# Nanobody variants against ribosomal protein eL33

The target is the large ribosomal subunit protein eL33 from the TACK group.

Target sequence: MSSVGHVAYVVSYRRGSNSQNERYVLLEIEGVRSDSEAARFVGRKVLWKSPNGKLSVRGVIVRVHGCRGRVVARFRKPLPGQAVGTQVTIL

Starting nanobody, numbered sequentially along its chain: EVQLLESGGGEVQPGGSLRLSCAASGSTADIYIMSWYRQAPGKQREWVSTIIDGGITYYAESVKGRFTISRDNAKNTLYLQMSSLRAEDTAVYYCARFDIDDDEANFPTRYWGQGTLVTVKP

This is the structural model for those sequences.
Amino acid sequence: MSSVGHVAYVVSYRRGSNSQNERYVLLEIEGVRSDSEAARFVGRKVLWKSPNGKLSVRGVIVRVHGCRGRVVARFRKPLPGQAVGTQVTIL
Amino acid sequence: EVQLLESGGGEVQPGGSLRLSCAASGSTADIYIMSWYRQAPGKQREWVSTIIDGGITYYAESVKGRFTISRDNAKNTLYLQMSSLRAEDTAVYYCARFDIDDDEANFPTRYWGQGTLVTVKP
């Protein structure tokens, strides 16, 4: 069975004049509660789809953030301003 | 295009040690994540270890304390020092690389090696 993606949710993203920083998004991975559990996701691809399904943005998890199972993902394009709380698939 | 070539696999007795290498060529990215994965016959590919920018390392619970990931940026080479090897470590080991600053058309770009076999004899 191929690896089935886990579900994560957008917690926040960085705003600013630097577009590279705008690509970094804090994710909370469903069911993951510690940095030890989160570490295995570093390097995994992620896919965000807009709620209407018209926009897809791919990214990669680049590091663990804090001790509560959150991670930082870098997306190839900044996510739209209403992405907070929306679902991201870990591939 | 990035090419990854693993080496260092072979047969070893339980409790033995091996050092795997993964030489990368064709890469110009300054920021990247490198990982080791492994796949035993009949099983799904399993994450082993990751090193990210700044030298931060992560390990699967099954290998913590026994495996050490490192890299030599001057040689563009990733290493996995394996010690205290067990029968369950037998697998094909794959090097993976994820370029962070790659162009948008192919982001995120994931590169895989062809693998190197590690066999721990019972």

Every structure here is computed, and every statement about binding rests on a prediction of the interface rather than a measurement.

## CDR1 and the surface around target V42

Round 1 makes the mutation S35M in CDR1, and predicted affinity is lower than for the starting design. Binder S35 has no consistent contact with the target, and with methionine there the nanobody cannot be placed on eL33 with confidence. No lost contact explains the result, although the longer side chain may need more room than the site offers.

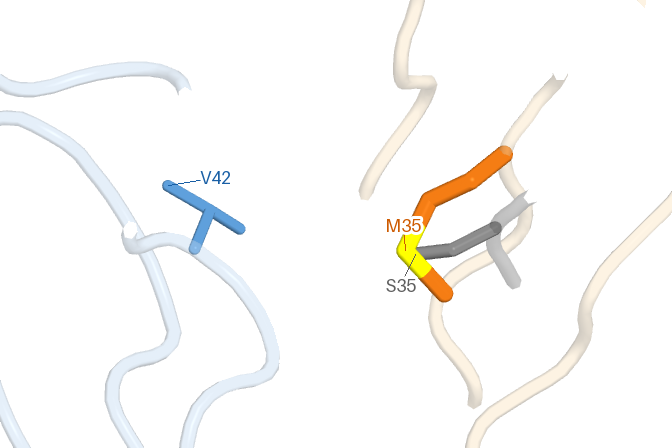
S35M is shown near target V42, with the old side chain in gray, the new one in orange and the target in blue. The close-ups each come from a single predicted structure, whose polar contacts are dashed; the description keeps to bonds found in a majority of the models.

In round 2, I33W is expected to reduce affinity. Binder I33 rests against target V42, G43 and V62, where valine side chains and a stretch of glycine backbone offer a natural seat for a compact aliphatic residue. The tryptophan variant has no reliable binding geometry, plausibly because its rigid indole is too large for that seat. The starting sequence remains the best design so far.

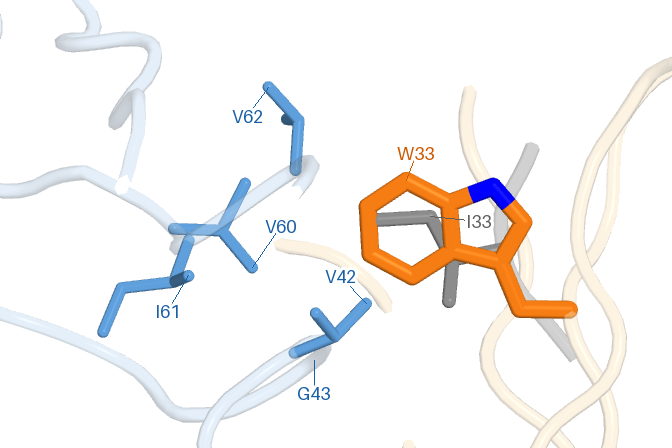
I33W is shown with target V42, G43, V60, I61 and V62.

## CDR2 and CDR3 across the target's strands

Round 3 combines T50Y+F98L+A105H+F107D, and the modelled interface deteriorates. Beforehand, binder F98 lies against target G43 and V60, and binder F107 against target R76. Binder T50 and A105 only graze target V42 and R76, respectively. The variant gives no trustworthy pose from which to read new contacts. Removing the phenyl rings could cost packing, and enlarging the small residues could cause crowding, but the combined result cannot separate these effects.

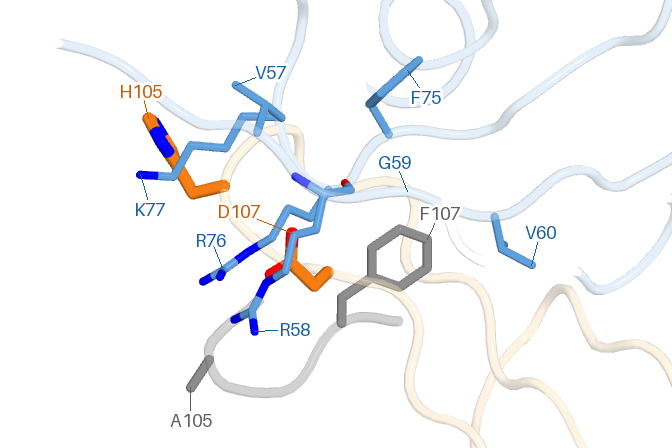
F107D and A105H are overlaid on the earlier design's pose, near target residues including R58, V60, R76 and K77.

Round 4 tries I33M+I52F+Y58A+I100W, a set that is expected to hurt. Besides altering binder I33, it replaces I52, which leans on target R63, and I100, which meets target V62 and R74. It also removes binder Y58, which sits against target A39, V42 and V64 and forms a hydrogen bond to the V64 backbone. Tyrosine suits such a site because its ring covers nonpolar surface while its hydroxyl can pair with an exposed backbone group. The variant's placement is uncertain, no single mutation can be blamed, and none is kept.

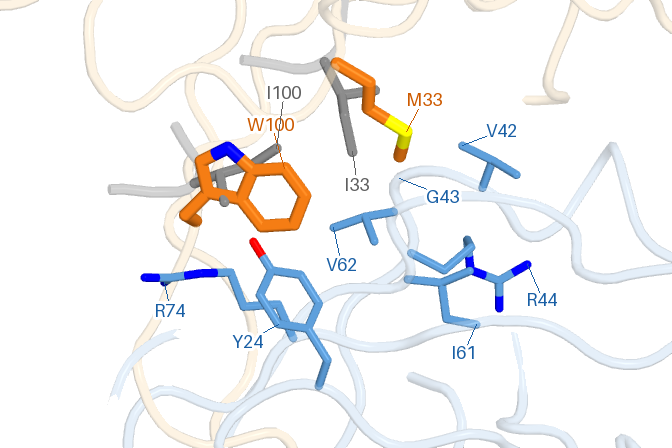
I100W and I33M are superimposed on the earlier design's pose, with target residues including V42, G43, V62 and R74.

Round 5 tests I100W alone, and predicted affinity is about the same. Where the isoleucine meets target V62 and R74, the tryptophan spreads over G59, V60, R74, F75 and R76. Meanwhile, binder F98 loses its contact with target G43, so gains and losses may cancel. Tryptophan here is therefore not enough by itself to account for round 4. The best design so far keeps I100.

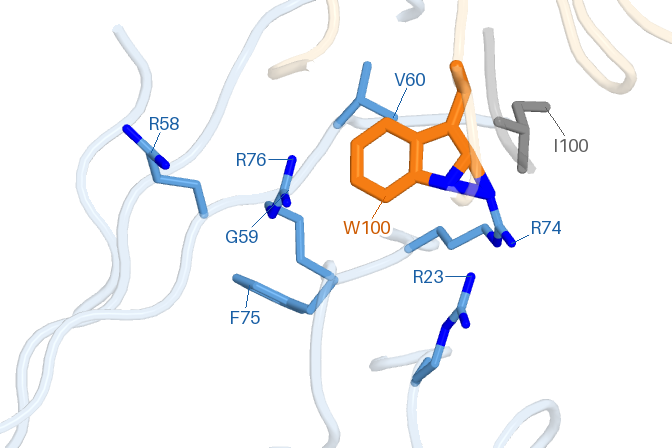
I100W appears among target residues including G59, V60, R74, F75 and R76.

With I33P+Y58A+D101E+E104D in round 6, the modelled interface neither improves nor deteriorates appreciably. Binder P33 retains only the contact with target V42, while A58 loses the tyrosine's hydrogen bond and merely brushes target S36, A39 and R40. The acidic swaps in CDR3 give up faint contacts, with target R74 at position 101 and with target R23, R76 and K77 at position 104.

The nanobody also shifts. Its W47 leaves target A39, and its I52 moves from target R63 onto A39, V42 and V64, the patch that Y58 had covered. One hydrophobic side chain may thus be standing in for another. These mutations are not carried forward.

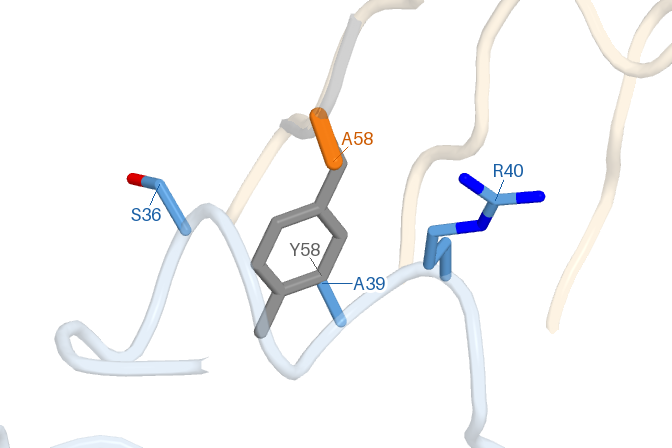
Y58A is shown beside target S36, A39 and R40, with the old binder laid onto the new pose.

## CDR3 and the basic surface around target V60

Round 7 introduces F107Q, which is expected to leave affinity roughly unchanged. The binder's phenylalanine lies against target R76, whereas glutamine finds no lasting partner. This suggests that the ring contributes little as it sits in the starting design, which is still the best design so far.

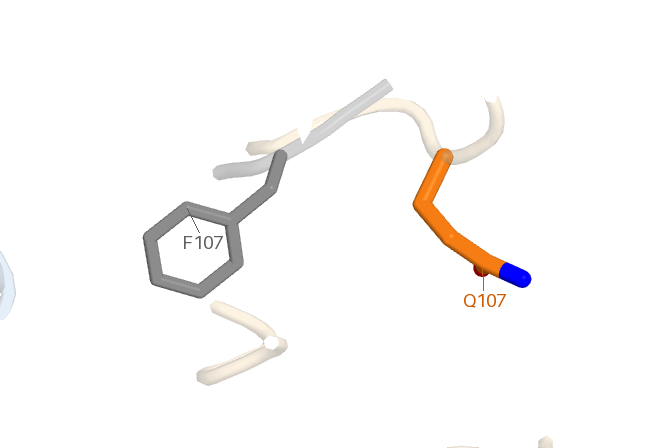
F107Q is shown with the old binder laid onto the new pose and no target residue close enough to draw.

The mutation in round 8 is P108A, and it is expected to enhance affinity. Binder P108 touches target V60; alanine keeps that contact and also reaches target K45. Proline restricts the backbone, so replacing it may let CDR3 settle more comfortably against the target's strands. Consistent with that reading, binder F107 now meets target R58 and G59 as well as R76. The P108A variant becomes the best design so far.

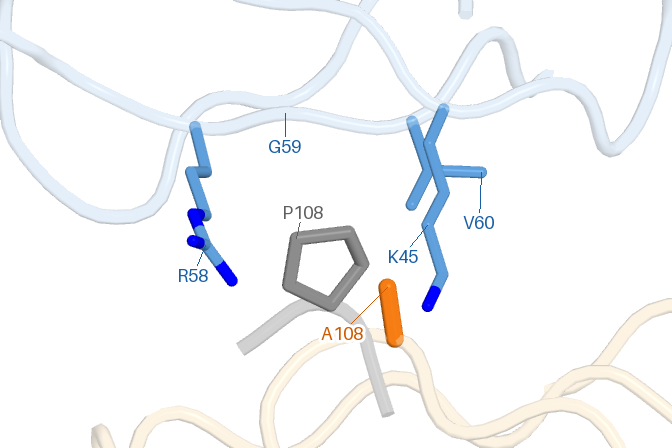
P108A is shown with target K45, R58, G59 and V60.

Round 9 adds D102F+E104D+F107L+R110D, and the modelled interface improves. Binder D102 had formed salt bridges with target R23 and R74. Phenylalanine instead lies against target V60 and R74, with a backbone hydrogen bond to R76. Binder L107 keeps the contacts of F107 and adds target V60, while the shorter D104 only skims target R76, on which E104 had rested. Binder R110 had placed a positive charge near target R44, and aspartate removes that pairing without making a steady contact in this model.

Elsewhere, binder E61 gains a hydrogen bond to target S36, and binder N106 gains a backbone hydrogen bond to target K45. Binder T50 and F98 lose their packing against target V42 and G43, respectively. Relief of charge repulsion and added nonpolar contact are both reasonable explanations, but no mutation is isolated. The whole set passes into the best design so far.

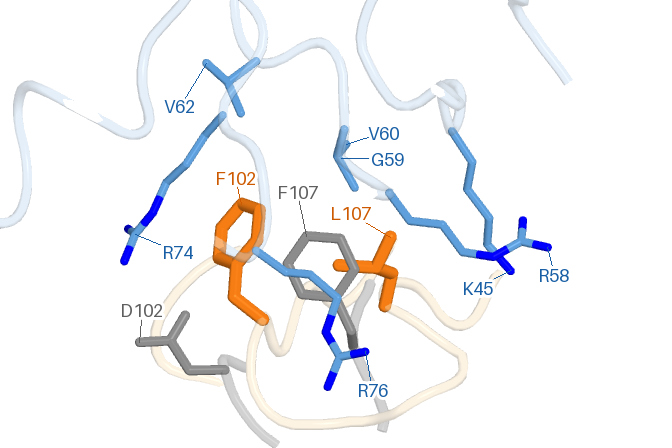
F107L and D102F are shown among target K45, R58, G59, V60, V62, R74 and R76.

## Positions near target S36, R76 and V42

In round 10, Y59L makes little difference to predicted affinity. Binder Y59, in CDR2, has only a glancing contact with target S36, and leucine has no stable one. The position appears to lie at the margin of the interface, with little to lose. The tyrosine stays.

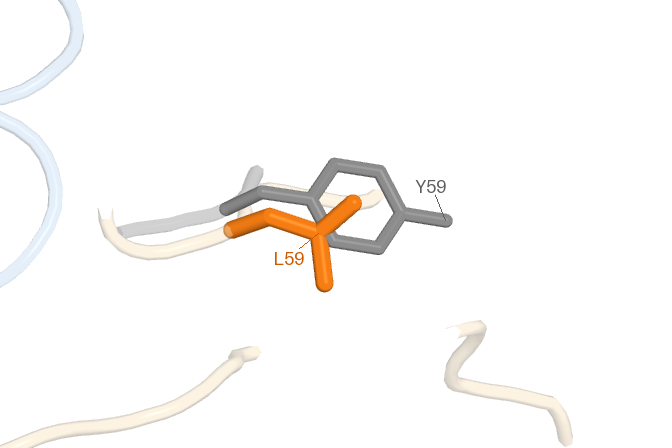
Y59L is shown with no target residue near enough to be drawn.

Round 11 makes A105G, which is expected neither to help nor to hurt. Both alanine and glycine at this CDR3 position just brush target R76, so the methyl group seems to add little. The best design so far retains A105.

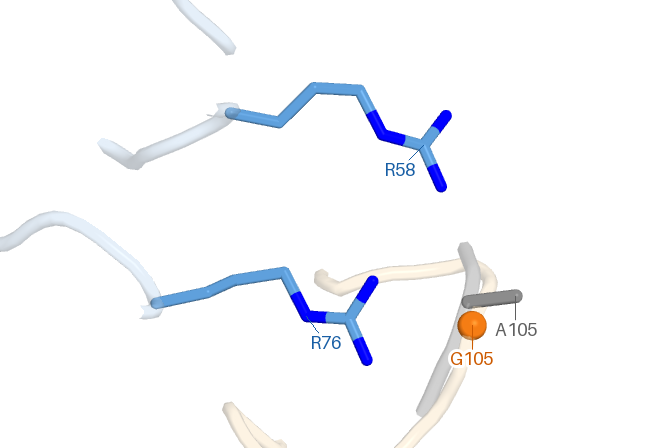
A105G appears beside target R58 and R76.

Round 12 brings T50Q, and predicted affinity is far lower. Binder T50 makes only slight contact with target V42, yet the glutamine variant cannot be docked with any confidence. Losing so faint a contact hardly explains the drop. A longer polar side chain may crowd the nonpolar surface around V42, or bury an amide without hydrogen-bond partners. Light contact evidently does not guarantee that a position is free to change, and T50 is kept.

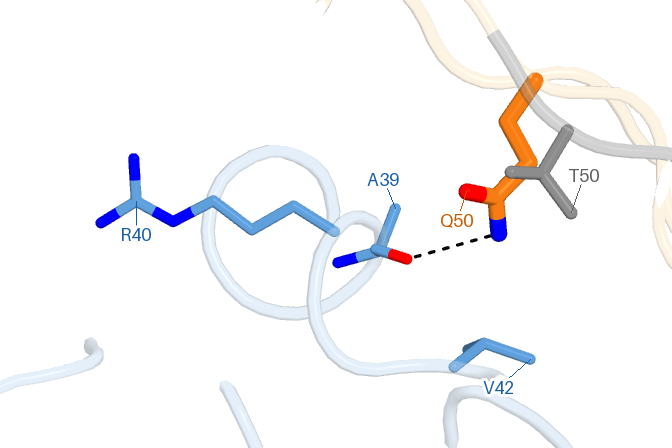
T50Q is shown with target A39, R40 and V42.

## The patches at target G59 and V64

Round 13 restores the starting residue with L107F, and predicted affinity is higher. Leucine contacts target R58, G59, V60 and R76; phenylalanine gives up V60 and adds R74 and F75. A flat ring can lie close over glycine and alongside arginine side chains, which may explain its advantage. Binder I33 and T50 also regain packing against target G43 and V42, respectively, and binder E61 settles against target S36. In exchange, binder F102 loses target V60, and the backbone hydrogen bonds from binder F102 to target R76 and from binder N106 to target K45 disappear.

This variant becomes the best design so far. It suggests that round 9 improved despite F107L. The neutral result of F107Q in round 7 may reflect the starting loop, in which the ring reached only target R76.

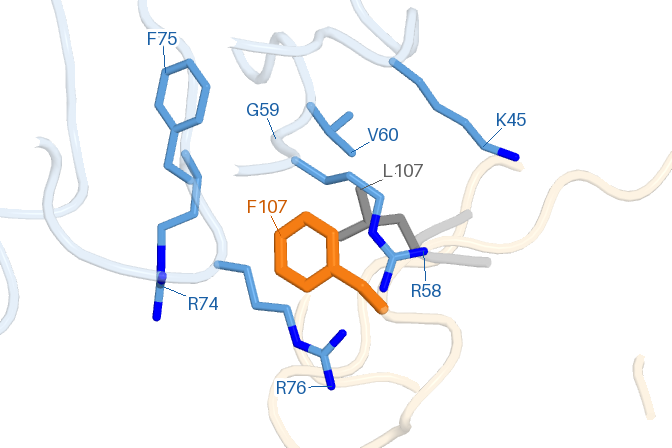
L107F is shown among target K45, R58, G59, V60, R74, F75 and R76.

In round 14, Y58V is expected to reduce affinity sharply. Binder Y58 covers target A39, V42 and V64 and hydrogen-bonds to the V64 backbone, while the valine variant has no dependable pose. Valine is hydrophobic, but lacks both the reach of the ring and its hydroxyl. Round 6 tolerated the even smaller alanine, though alongside other mutations and in a shifted pose where binder I52 took over the patch. The tyrosine therefore seems important unless something compensates for it, and it is retained.

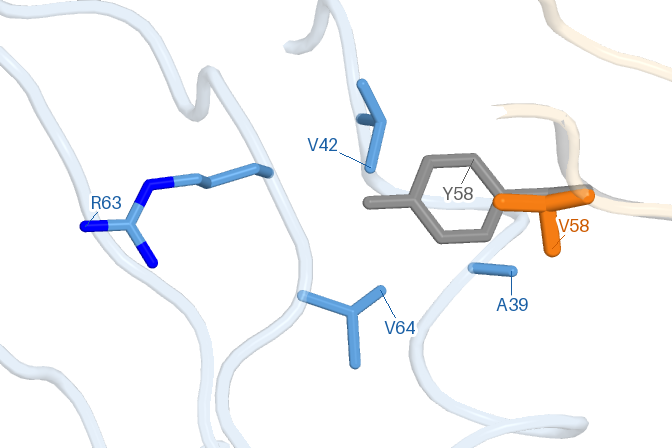
Y58V is overlaid on the earlier design's pose, with target A39, V42, R63 and V64.

## CDR3 near target R76 and the neighbouring loops

Round 15 tests D104S, and predicted affinity holds about level. Binder D104 scarcely reaches target R76, whereas S104 makes a backbone hydrogen bond to it. A new hydrogen bond need not bring a net gain, perhaps because the same groups would otherwise bond to water. The mutation is not adopted.

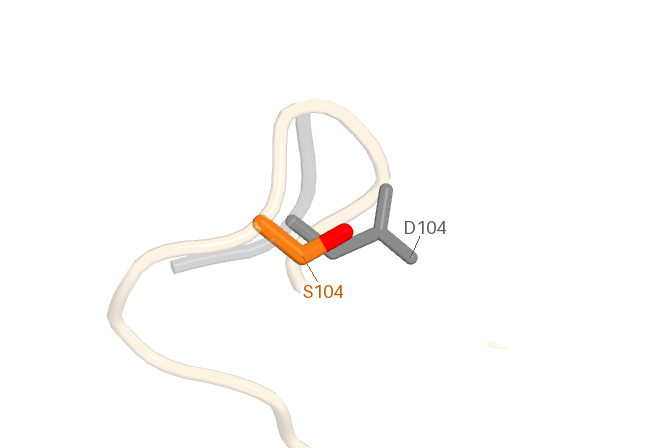
D104S is shown without target residues, as none is close enough to draw.

Round 16 combines I33E+I52L+D104V+F107M, and the modelled interface deteriorates severely. No convincing pose emerges, so only the old contacts offer clues. Glutamate puts a charge where binder I33 meets target V42, G43 and V62, and methionine removes the ring lying among target R58, G59, R74, F75 and R76. The other mutations reshape the side chain against target R63 and remove an acid near target R76. Burying a charge and losing the ring are plausible costs, but their shares are unknown. The set is discarded.

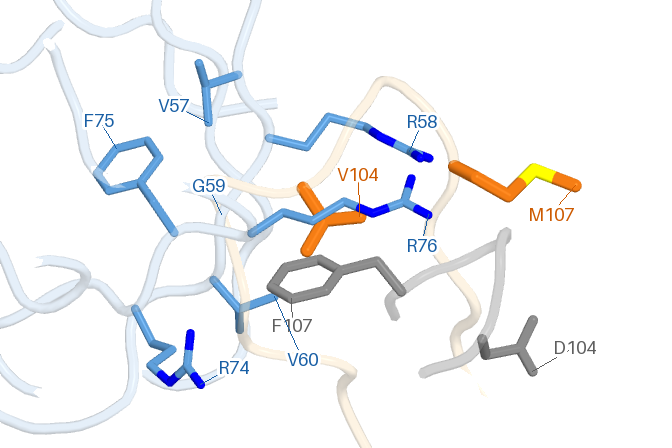
F107M and D104V are laid onto the earlier design's pose, near target residues including R58, G59, R74, F75 and R76.

## The interface as a whole

The best design overall comes from round 13 and differs from the start by D102F+E104D+P108A+R110D. Its predicted affinity is far higher than that of the starting nanobody, and its interface is modelled with moderate confidence.

Final sequence: EVQLLESGGGEVQPGGSLRLSCAASGSTADIYIMSWYRQAPGKQREWVSTIIDGGITYYAESVKGRFTISRDNAKNTLYLQMSSLRAEDTAVYYCARFDIDFDDANFATDYWGQGTLVTVKP

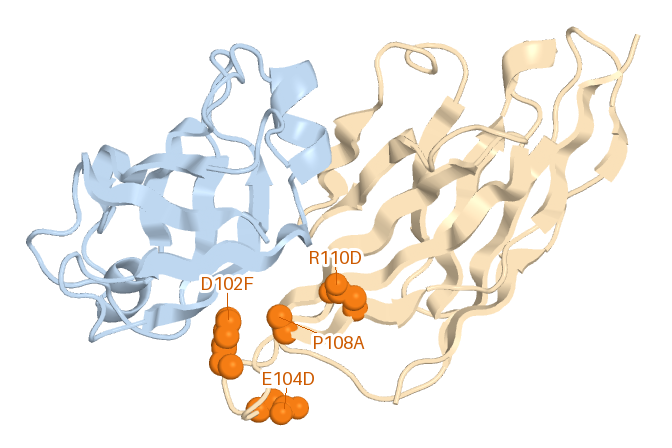
The whole complex is shown with the target in pale blue, the binder in pale orange and the side chains that differ from the start as orange spheres.

The predictions favor nonpolar cover for target A39, V42, G43, V62 and V64. On the binder, that means a compact isoleucine at 33 and a tyrosine at 58 that also bonds to the target backbone, with small residues retained at 35 and 50. Around them, binder W47 lies against target A39 and R40, binder I52 against target R63 and binder F98 against target G43. Framework E61 and K64 form hydrogen bonds to target S36.

On the target's arginine-rich strands, the predictions favor a CDR3 with alanine rather than proline at 108 and phenylalanine rather than leucine at 107. Binder I100 covers target V60, and backbone hydrogen bonds link binder A105 to target R58 and R76, and binder N106 to target R58. Binder F102 rests on target R74, and binder D110 forms a salt bridge with target K45 in this model, although both mutations are supported only as part of a set.

The single substitutions tried at binder positions 59, 100, 104 and 105 change predicted affinity little. The predictions argue against added bulk at 33, 35 or 50, against shortening Y58 with nothing to take its place and, more tentatively, against a positive charge near target R44.